Designing a minibinder against a halobacterial DUF1330 protein

The target is a DUF1330 domain-containing protein from Halobacteria, and the sequence used here may be a single domain of it.

Target sequence: MTNEPNPDSIVRRKLLKAGAVIAGALGMLPSATASGRENETQTNETTQSEPAQSQKGYVIAVDGITDRDRFMNEYFPVAAETTVAHDGEALVISFDPTVLDGEWGHDLTVALEFPSVRAAKEWYADDALQEVREIRHETTAYSNLIVTSQYSPEDRA

The binder is a 94-residue miniprotein. Starting sequence: MKYTSDGYEVIYESKSKALRQYIAFIFLMAFPQYAGRFQIKGTKIIIRFDNKEELKEVFEKFVDFLENNYEKFSEESREELEEFLELMEEKLEK

Computed backbone of the complex, before any changes:
């Protein structure tokens, strides 16, 4: 019976101050909705790969972040949501890696794992992610991403 | 929900991979000095605190993030983040 939120809760007071009950309506952002298209029932033009013994695809990214607040608030939520929408997973999120040799002066180092290189490429091409690409570039002095295939010696003989 | 909190340890299970990664990003960026206190094991988020002062710092940072980014979360993610934060708030009140 007392399942309703306690109005004295700090969490609830902060959310009311932010207009959380109404802010959802105010957030008519055109952003992420374009990516969630239902075209999953596709006929398998992509059958060529994912279900069979797919090699994982890895995205490695490094960033020189110049505007942490905009990067965190305007870019990253979309990047995180789209990563999951394409069956990806963040394996590394590092702001202070230990340099063992050479130079590594990046503010952020990320490694993402996807079911295949193709899935990673589809992630990067996602309309919602591309809509915030300029924000990523505006909030960084540089932002470099690559994708590469999983090394699997047992499968390659 | 299979999460629990014992002492100064918060364990929260989230079905949302996006939320787990988002929480990890916020934590690791804001509190690199506490990086060894944070784990994701499967669908569980586990954060260890030495005292209530540390818990309070983390709690307030996450509340601020939810406050500033509320409209960007899916409804499910917002509900789970609110549950996660309320778990921490309950711990602070003990």

The site has two main parts. The binder's first helix lies across a largely hydrophobic surface that includes target Phe71, Met72, Phe76, Pro77 and Val84. Its second and third helices meet the target's N-terminal stretch, around Val11, Lys14 and Leu15. All structures and outcomes here, however plausible, come from computation and have not been measured.

Each candidate makes one substitution in the running best, initially the starting design, and is compared with it.

1. Binder Ala35 sits in a loop and has no steady contact with the target. What does A35E do to the complex? Prediction: Stability is essentially unchanged, and the running best stays. The glutamate only grazes target Ser94, Phe95 and Asp96, while binder Tyr70 loses contact with target Leu15. The loop probably lies too far toward the edge for the longer side chain to contribute.

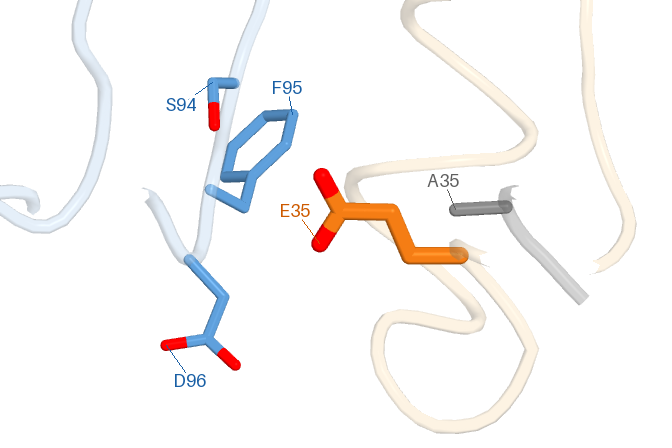
A35E beside target Ser94, Phe95 and Asp96, with the old side chain in gray, the new one in orange and target residues in blue. These views use one predicted model apiece and draw its polar contacts as dashes; the text counts only contacts that most of the models share.

2. Binder Tyr22, in the first helix, rests against target Phe76 and Pro77. How does Y22I compare? Prediction: The substitution is predicted to stabilize the complex, and this candidate becomes the running best. Isoleucine keeps Pro77 and trades Phe76 for Ala80 and Glu81. A compact, branched hydrophobic group seems to fit this target helix better, even though binder Lys17 and Gln21 no longer nestle against target Glu89, and binder Asp64 loses its salt bridge to target Lys14.

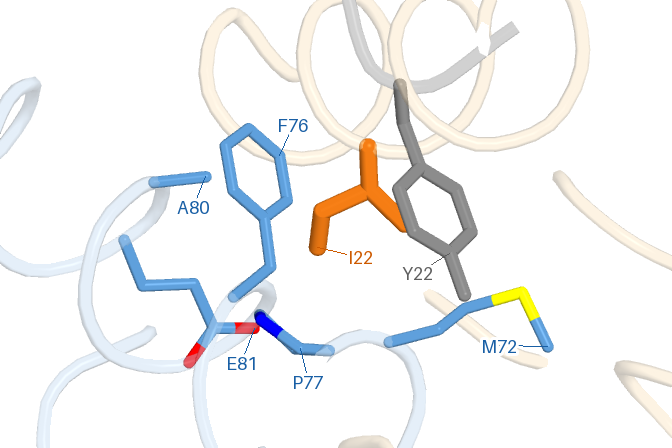
Y22I with target Phe76, Pro77, Ala80 and Glu81.

3. In the second helix, binder Glu71 brushes target Ile22 and Ala23. What follows from E71V? Prediction: Modelled stability stays about level, so the glutamate remains. Valine settles against target Ile22, and binder Lys17 regains contact with target Glu89. The hydrophobic pairing makes chemical sense, but may be too peripheral to matter.

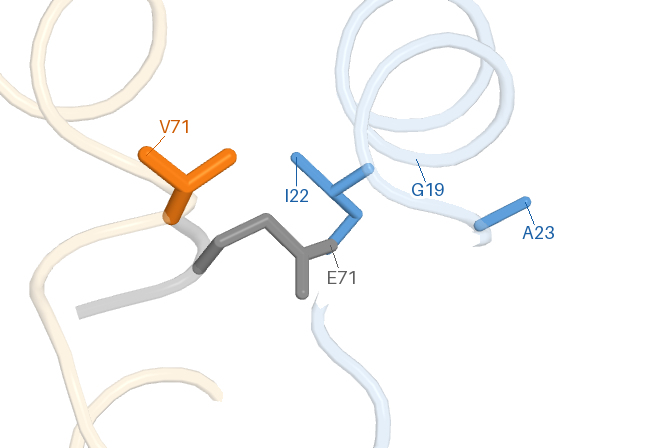
E71V near target Gly19, Ile22 and Ala23.

4. Binder Ile22 lies against target Pro77, Ala80 and Glu81. What is the effect of I22N? Prediction: A large destabilization is predicted, and isoleucine stays. The binder can no longer be placed reliably, so no new contacts can be read. Asparagine is similar in size but polar, and burying its amide against proline and alanine would probably cost hydrogen bonds to water without replacing them.

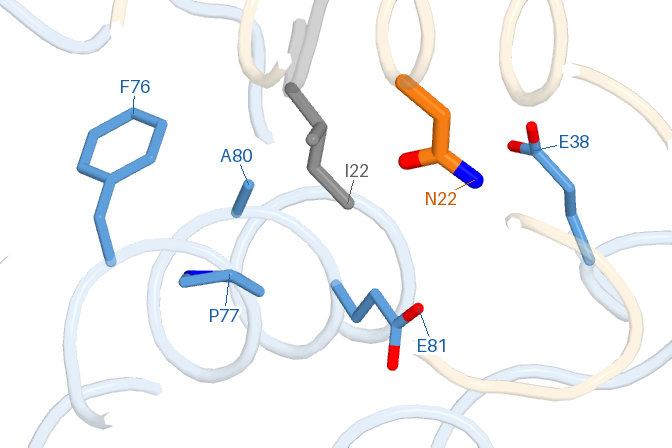
I22N laid onto the earlier pose, with target Phe76, Pro77, Ala80 and Glu81.

5. Binder Lys72, in the second helix, donates a hydrogen bond to the backbone of target Asn73. How does the complex respond to K72F? Prediction: Phenylalanine is predicted to destabilize it and is not kept. The binding arrangement becomes uncertain. One possible reason is that a rigid, nonpolar ring is poorly suited to the polar surroundings of target Asn73 and Glu74.

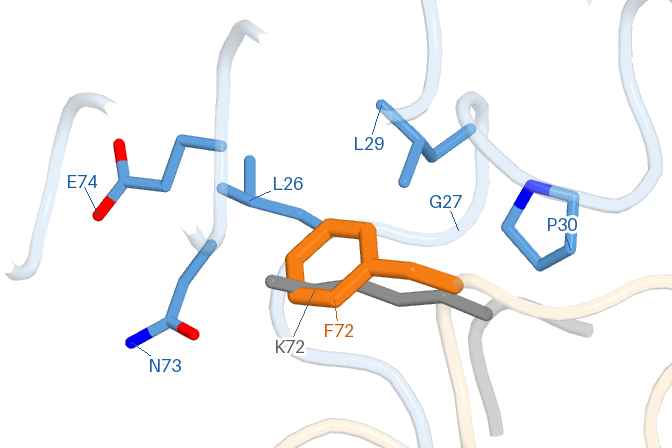
K72F laid onto the earlier pose, near target Leu29, Asn73 and Glu74.

6. Binder Ala18, in the first helix, sits against target Glu81 and Val84. What happens with A18Q? Prediction: This candidate is predicted to destabilize the complex, so alanine remains. No dependable binding geometry emerges, leaving the cause open. A flexible polar amide may be a poor partner for the nonpolar surface at Val84.

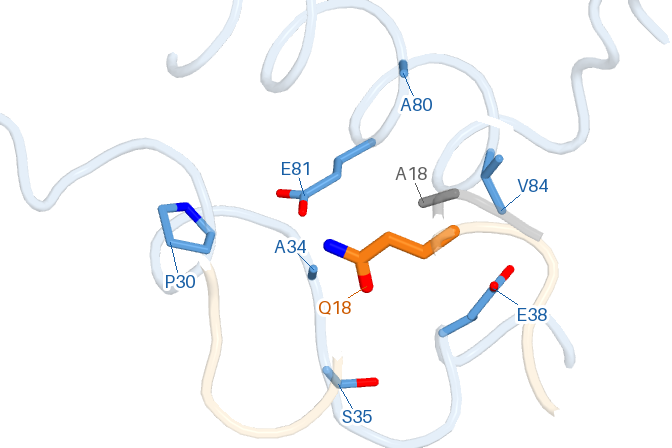
A18Q laid onto the earlier pose, near target Ala80, Glu81 and Val84.

7. Binder Glu76, in the third helix, makes no lasting contact with the target. What does E76L bring? Prediction: The complex is predicted to be strongly destabilized, and the substitution is dropped. The binder's position becomes unclear, and the contacts offer no explanation. Replacing a charge with a hydrophobic group might disturb the binder's own structure.

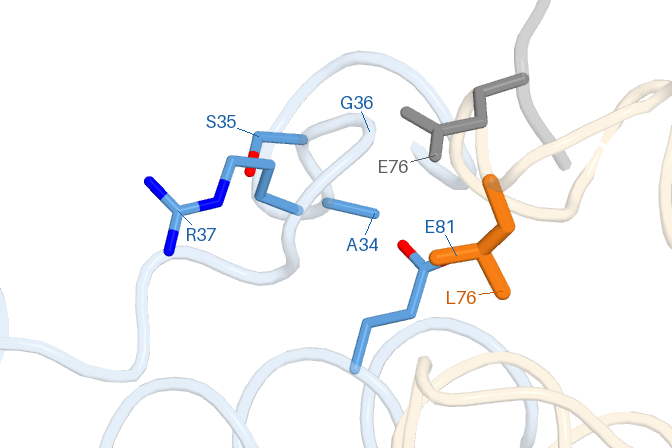
E76L laid onto the earlier pose, near target Ser35, Arg37 and Glu81.

8. Binder Tyr70, in the second helix, leans on target Leu15 and Gly19. How does Y70E fare? Prediction: It leaves computed stability about where it was, and tyrosine is retained. The glutamate forms a salt bridge with target Lys14, the binder shifts, and binder Glu89 loses its hydrogen bond to the backbone of target Ile10. The new charge pair may roughly repay what is lost.

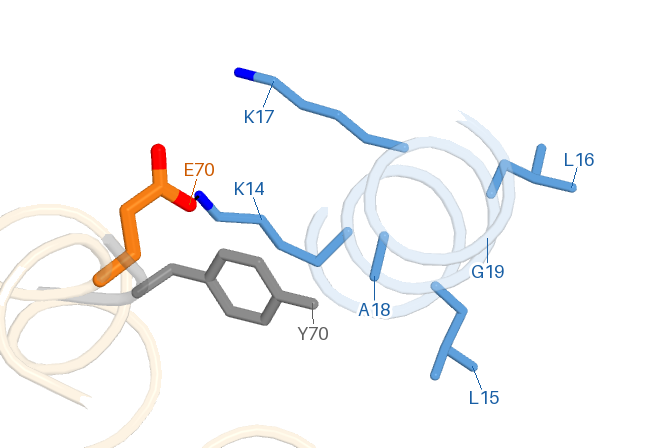
Y70E with target Lys14, Leu15 and Gly19.

9. Binder Phe65, also in the second helix, touches target Met72 and Asn73. What comes of K in its place, the substitution F65K? Prediction: No clear change is predicted, and the running best stands. Lysine keeps contact with Met72 and adds a salt bridge to target Asp69. Elsewhere, binder Phe59 gains contact with target Ile10, while binder Lys72 loses its hydrogen bond. Lysine's hydrocarbon stem can apparently stand in for part of the ring, and the other changes may cancel.

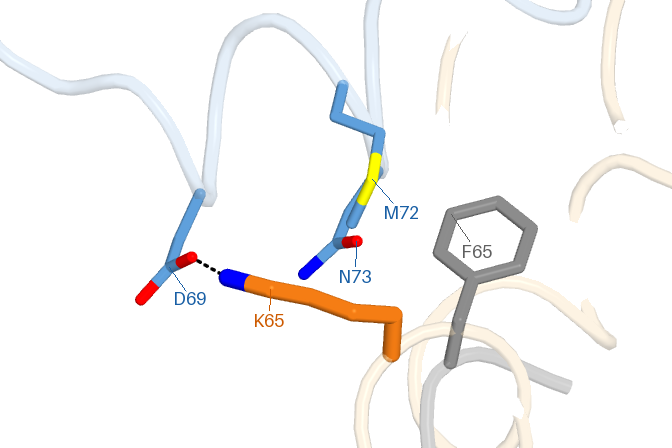
F65K with target Asp69, Met72 and Asn73.

10. Binder Lys72 still bonds to the backbone of target Asn73. What does K72Q do? Prediction: The complex is expected to be about as stable as before, and lysine stays. The binder shifts, and glutamine makes only glancing contact with target Asn73, Glu74, Val78 and Glu81. Neither the charge nor the hydrogen bond seems essential, so phenylalanine's difficulty more likely lies in its nonpolar ring.

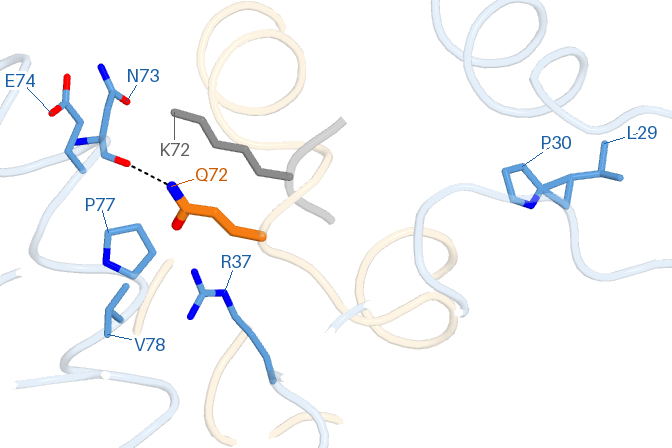
K72Q near target Asn73, Glu74 and Val78.

11. Binder Phe25, in the first helix, is surrounded by target Phe71, Met72, Phe76, Phe95 and Leu108. What is the result of F25N? Prediction: Asparagine is predicted to destabilize the complex severely and is discarded. The model finds no trustworthy placement for the binder. A small polar side chain would leave this hydrophobic pocket underfilled, which suggests that the ring is a central anchor.

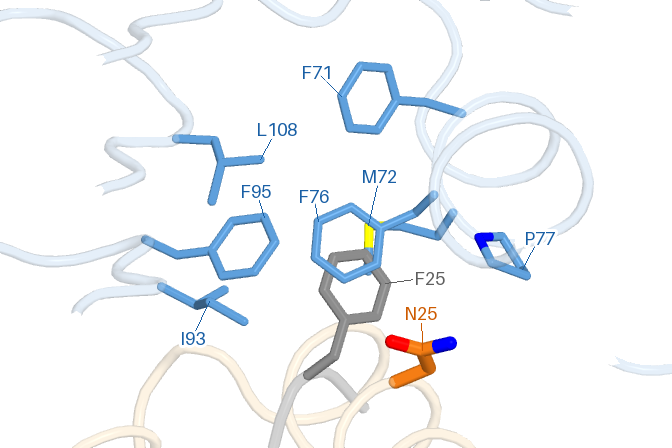
F25N among target Phe71, Met72, Phe76, Phe95 and Leu108.

12. Binder Ala30, farther along the first helix, has no consistent partner on the target. How does A30N compare? Prediction: Here the substitution is predicted to stabilize the complex, and it joins Y22I in the running best. Asparagine only skims target Arg68 and Met72, which hardly explains the gain. A polar group may suit this rim of the site, or may subtly adjust the end of the helix.

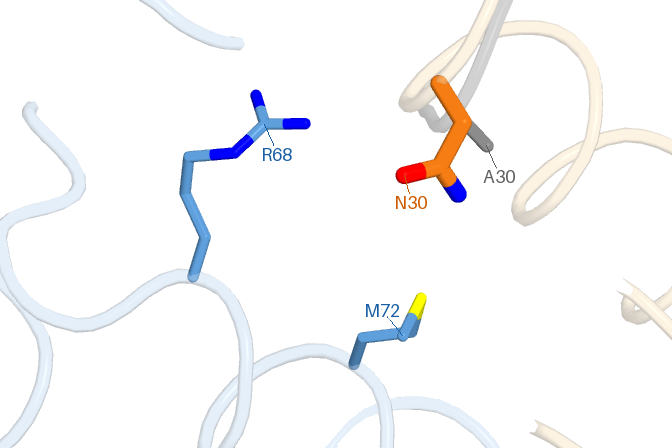
A30N beside target Arg68 and Met72.

13. Binder Ala18 remains against target Glu81 and Val84. What is the effect of A18Y? Prediction: The two designs come out about even, and alanine is kept. Tyrosine lies against target Ala80 and Glu81. Meanwhile, binder Gln21 loses its hydrogen bond to target Ala90, binder Ile22 leaves target Ala80, and binder Glu71 leaves target Ile22. Since a large ring is tolerated, size alone cannot explain the glutamine result; the ring may offer enough nonpolar surface to offset these losses.

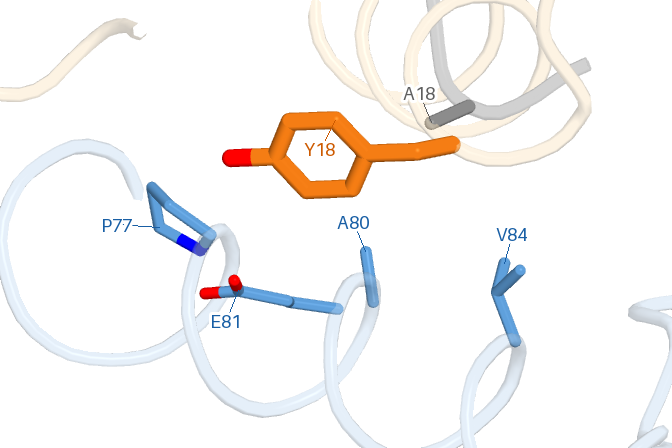
A18Y with target Ala80, Glu81 and Val84.

14. Binder Lys72 again starts with its hydrogen bond to the backbone of target Asn73. What happens with K72R? Prediction: Modelled stability hardly moves, so the running best is unchanged. Arginine makes the same bond, and binder Glu86 gains contact with target Val11. Long, flexible polar side chains appear largely interchangeable here.

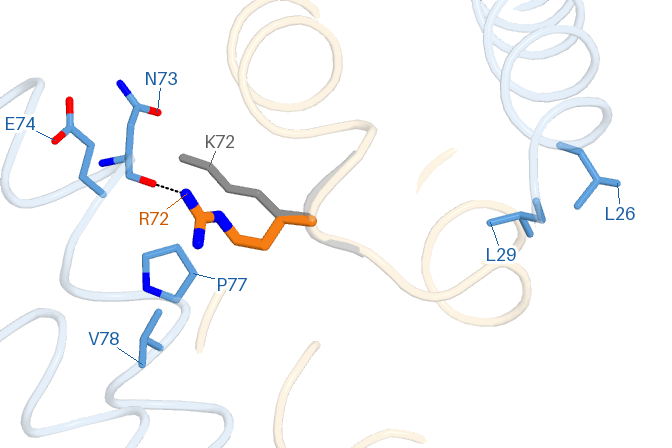
K72R near target Asn73, Glu74 and Pro77.

15. Binder Lys17, in the first helix, lies along target Val84 and Glu89 and forms a salt bridge with the latter. How does the complex respond to K17H? Prediction: It is predicted to be greatly destabilized, and lysine remains. Histidine still touches Glu89 but loses both the salt bridge and Val84, although binder Phe25 gains contact with target Ile93. Being shorter and mostly uncharged at neutral pH, histidine probably cannot replace either lysine's stem or its positive tip.

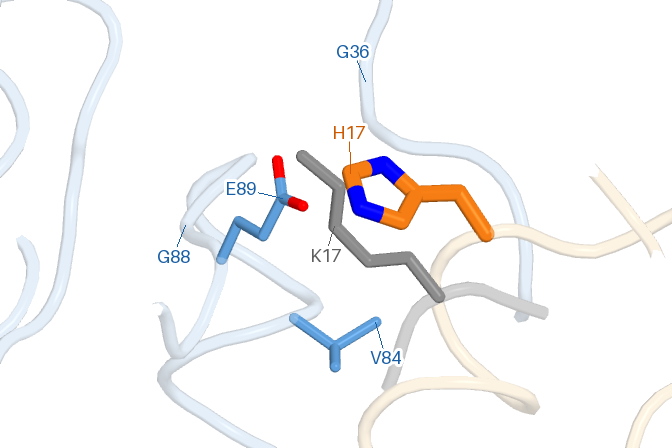
K17H with target Val84, Gly88 and Glu89.

16. Binder Ile22 now contacts target Pro77 and Ala80. What follows from I22F? Prediction: The ring is predicted to destabilize the complex sharply, and isoleucine is retained. The binder shifts, bringing Phe22 onto target Val84. Binder Phe25 leaves target Phe71 and gains Ala80 and Thr83, while binder Gln21 meets target Glu89. Binder Lys17 loses target Val84, and binder Ala18 loses target Glu81. The ring seems to move the helix out of register. The starting tyrosine also fares worse than isoleucine, though by less, so bulk is probably only part of the explanation.

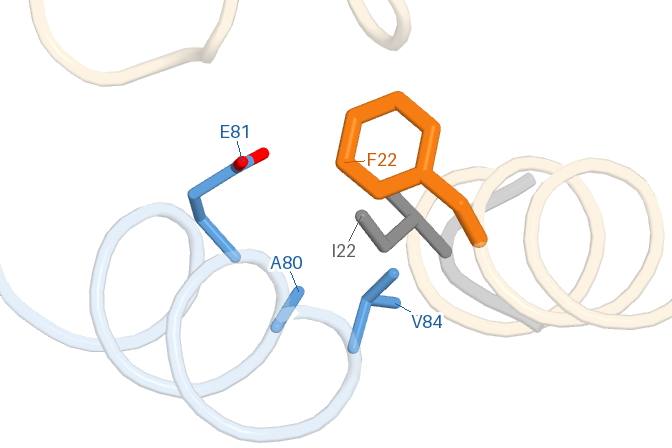
I22F with the old binder laid onto the new pose, near target Ala80, Glu81 and Val84.

17. Binder Gln21, in the first helix, touches target Ala90 and forms a hydrogen bond with its backbone. What does Q21L do? Prediction: Leucine is predicted to stabilize the complex and enters the running best. It gives up the hydrogen bond but fits among target Phe76, Ala80 and Ala90, and binder Phe25 gains contact with target Ile93. Extending the hydrophobic core is apparently worth more than the polar bond it replaces.

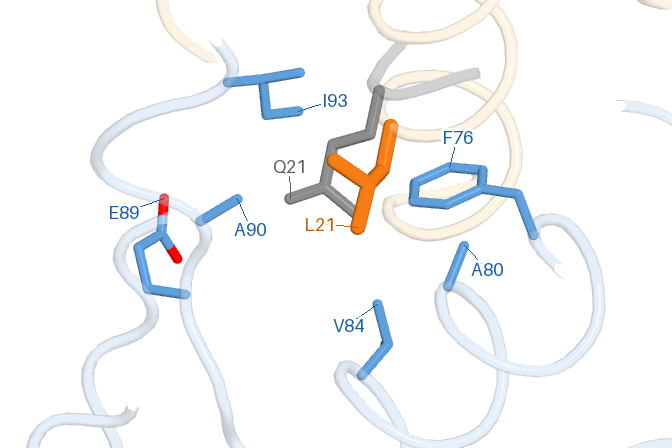
Q21L with target Phe76, Ala80, Ala90 and Ile93.

The best design overall carries Y22I, A30N and Q21L. Its modelled interface is confident, and it is predicted to form a far more stable complex than the starting design.

Final sequence: MKYTSDGYEVIYESKSKALRLIIAFIFLMNFPQYAGRFQIKGTKIIIRFDNKEELKEVFEKFVDFLENNYEKFSEESREELEEFLELMEEKLEK

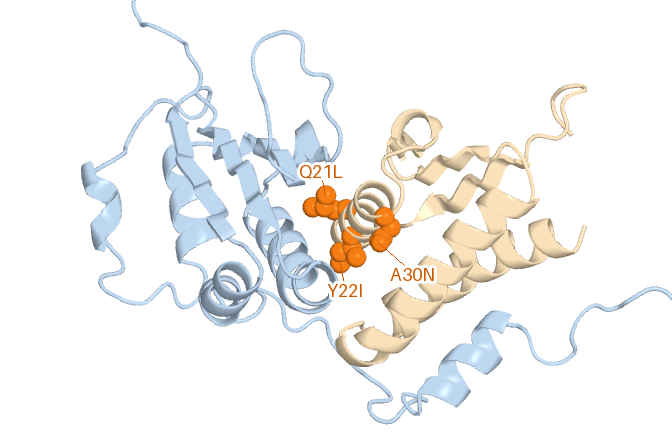
The final complex, with the target in pale blue, the binder in pale orange and side chains that differ from the start as orange spheres.

Against this target, the predictions favor an interface carried by the hydrophobic face of the binder's first helix. They favor phenylalanine at binder position 25 to fill the pocket around target Phe71, Phe76 and Phe95, leucine at 21 beside it, and a compact, branched isoleucine at 22 against target Pro77 and Ala80. Binder Ile26, Leu28 and Met29 extend this surface, though none is varied here. At the edges, the predictions favor lysine at binder position 17 to pair with target Glu89, alanine or tyrosine at 18, asparagine at 30 and a flexible polar residue at 72.

The second and third helices add contacts with the target's N-terminal stretch and with target Asn73, but new salt bridges from binder positions 65 and 70 bring no predicted gain. The changes to avoid, by these predictions, are asparagine at binder positions 22 or 25, an aromatic ring at 22, histidine at 17, glutamine at 18, phenylalanine at 72 and leucine at 76, even though the glutamate there makes no steady contact with the target.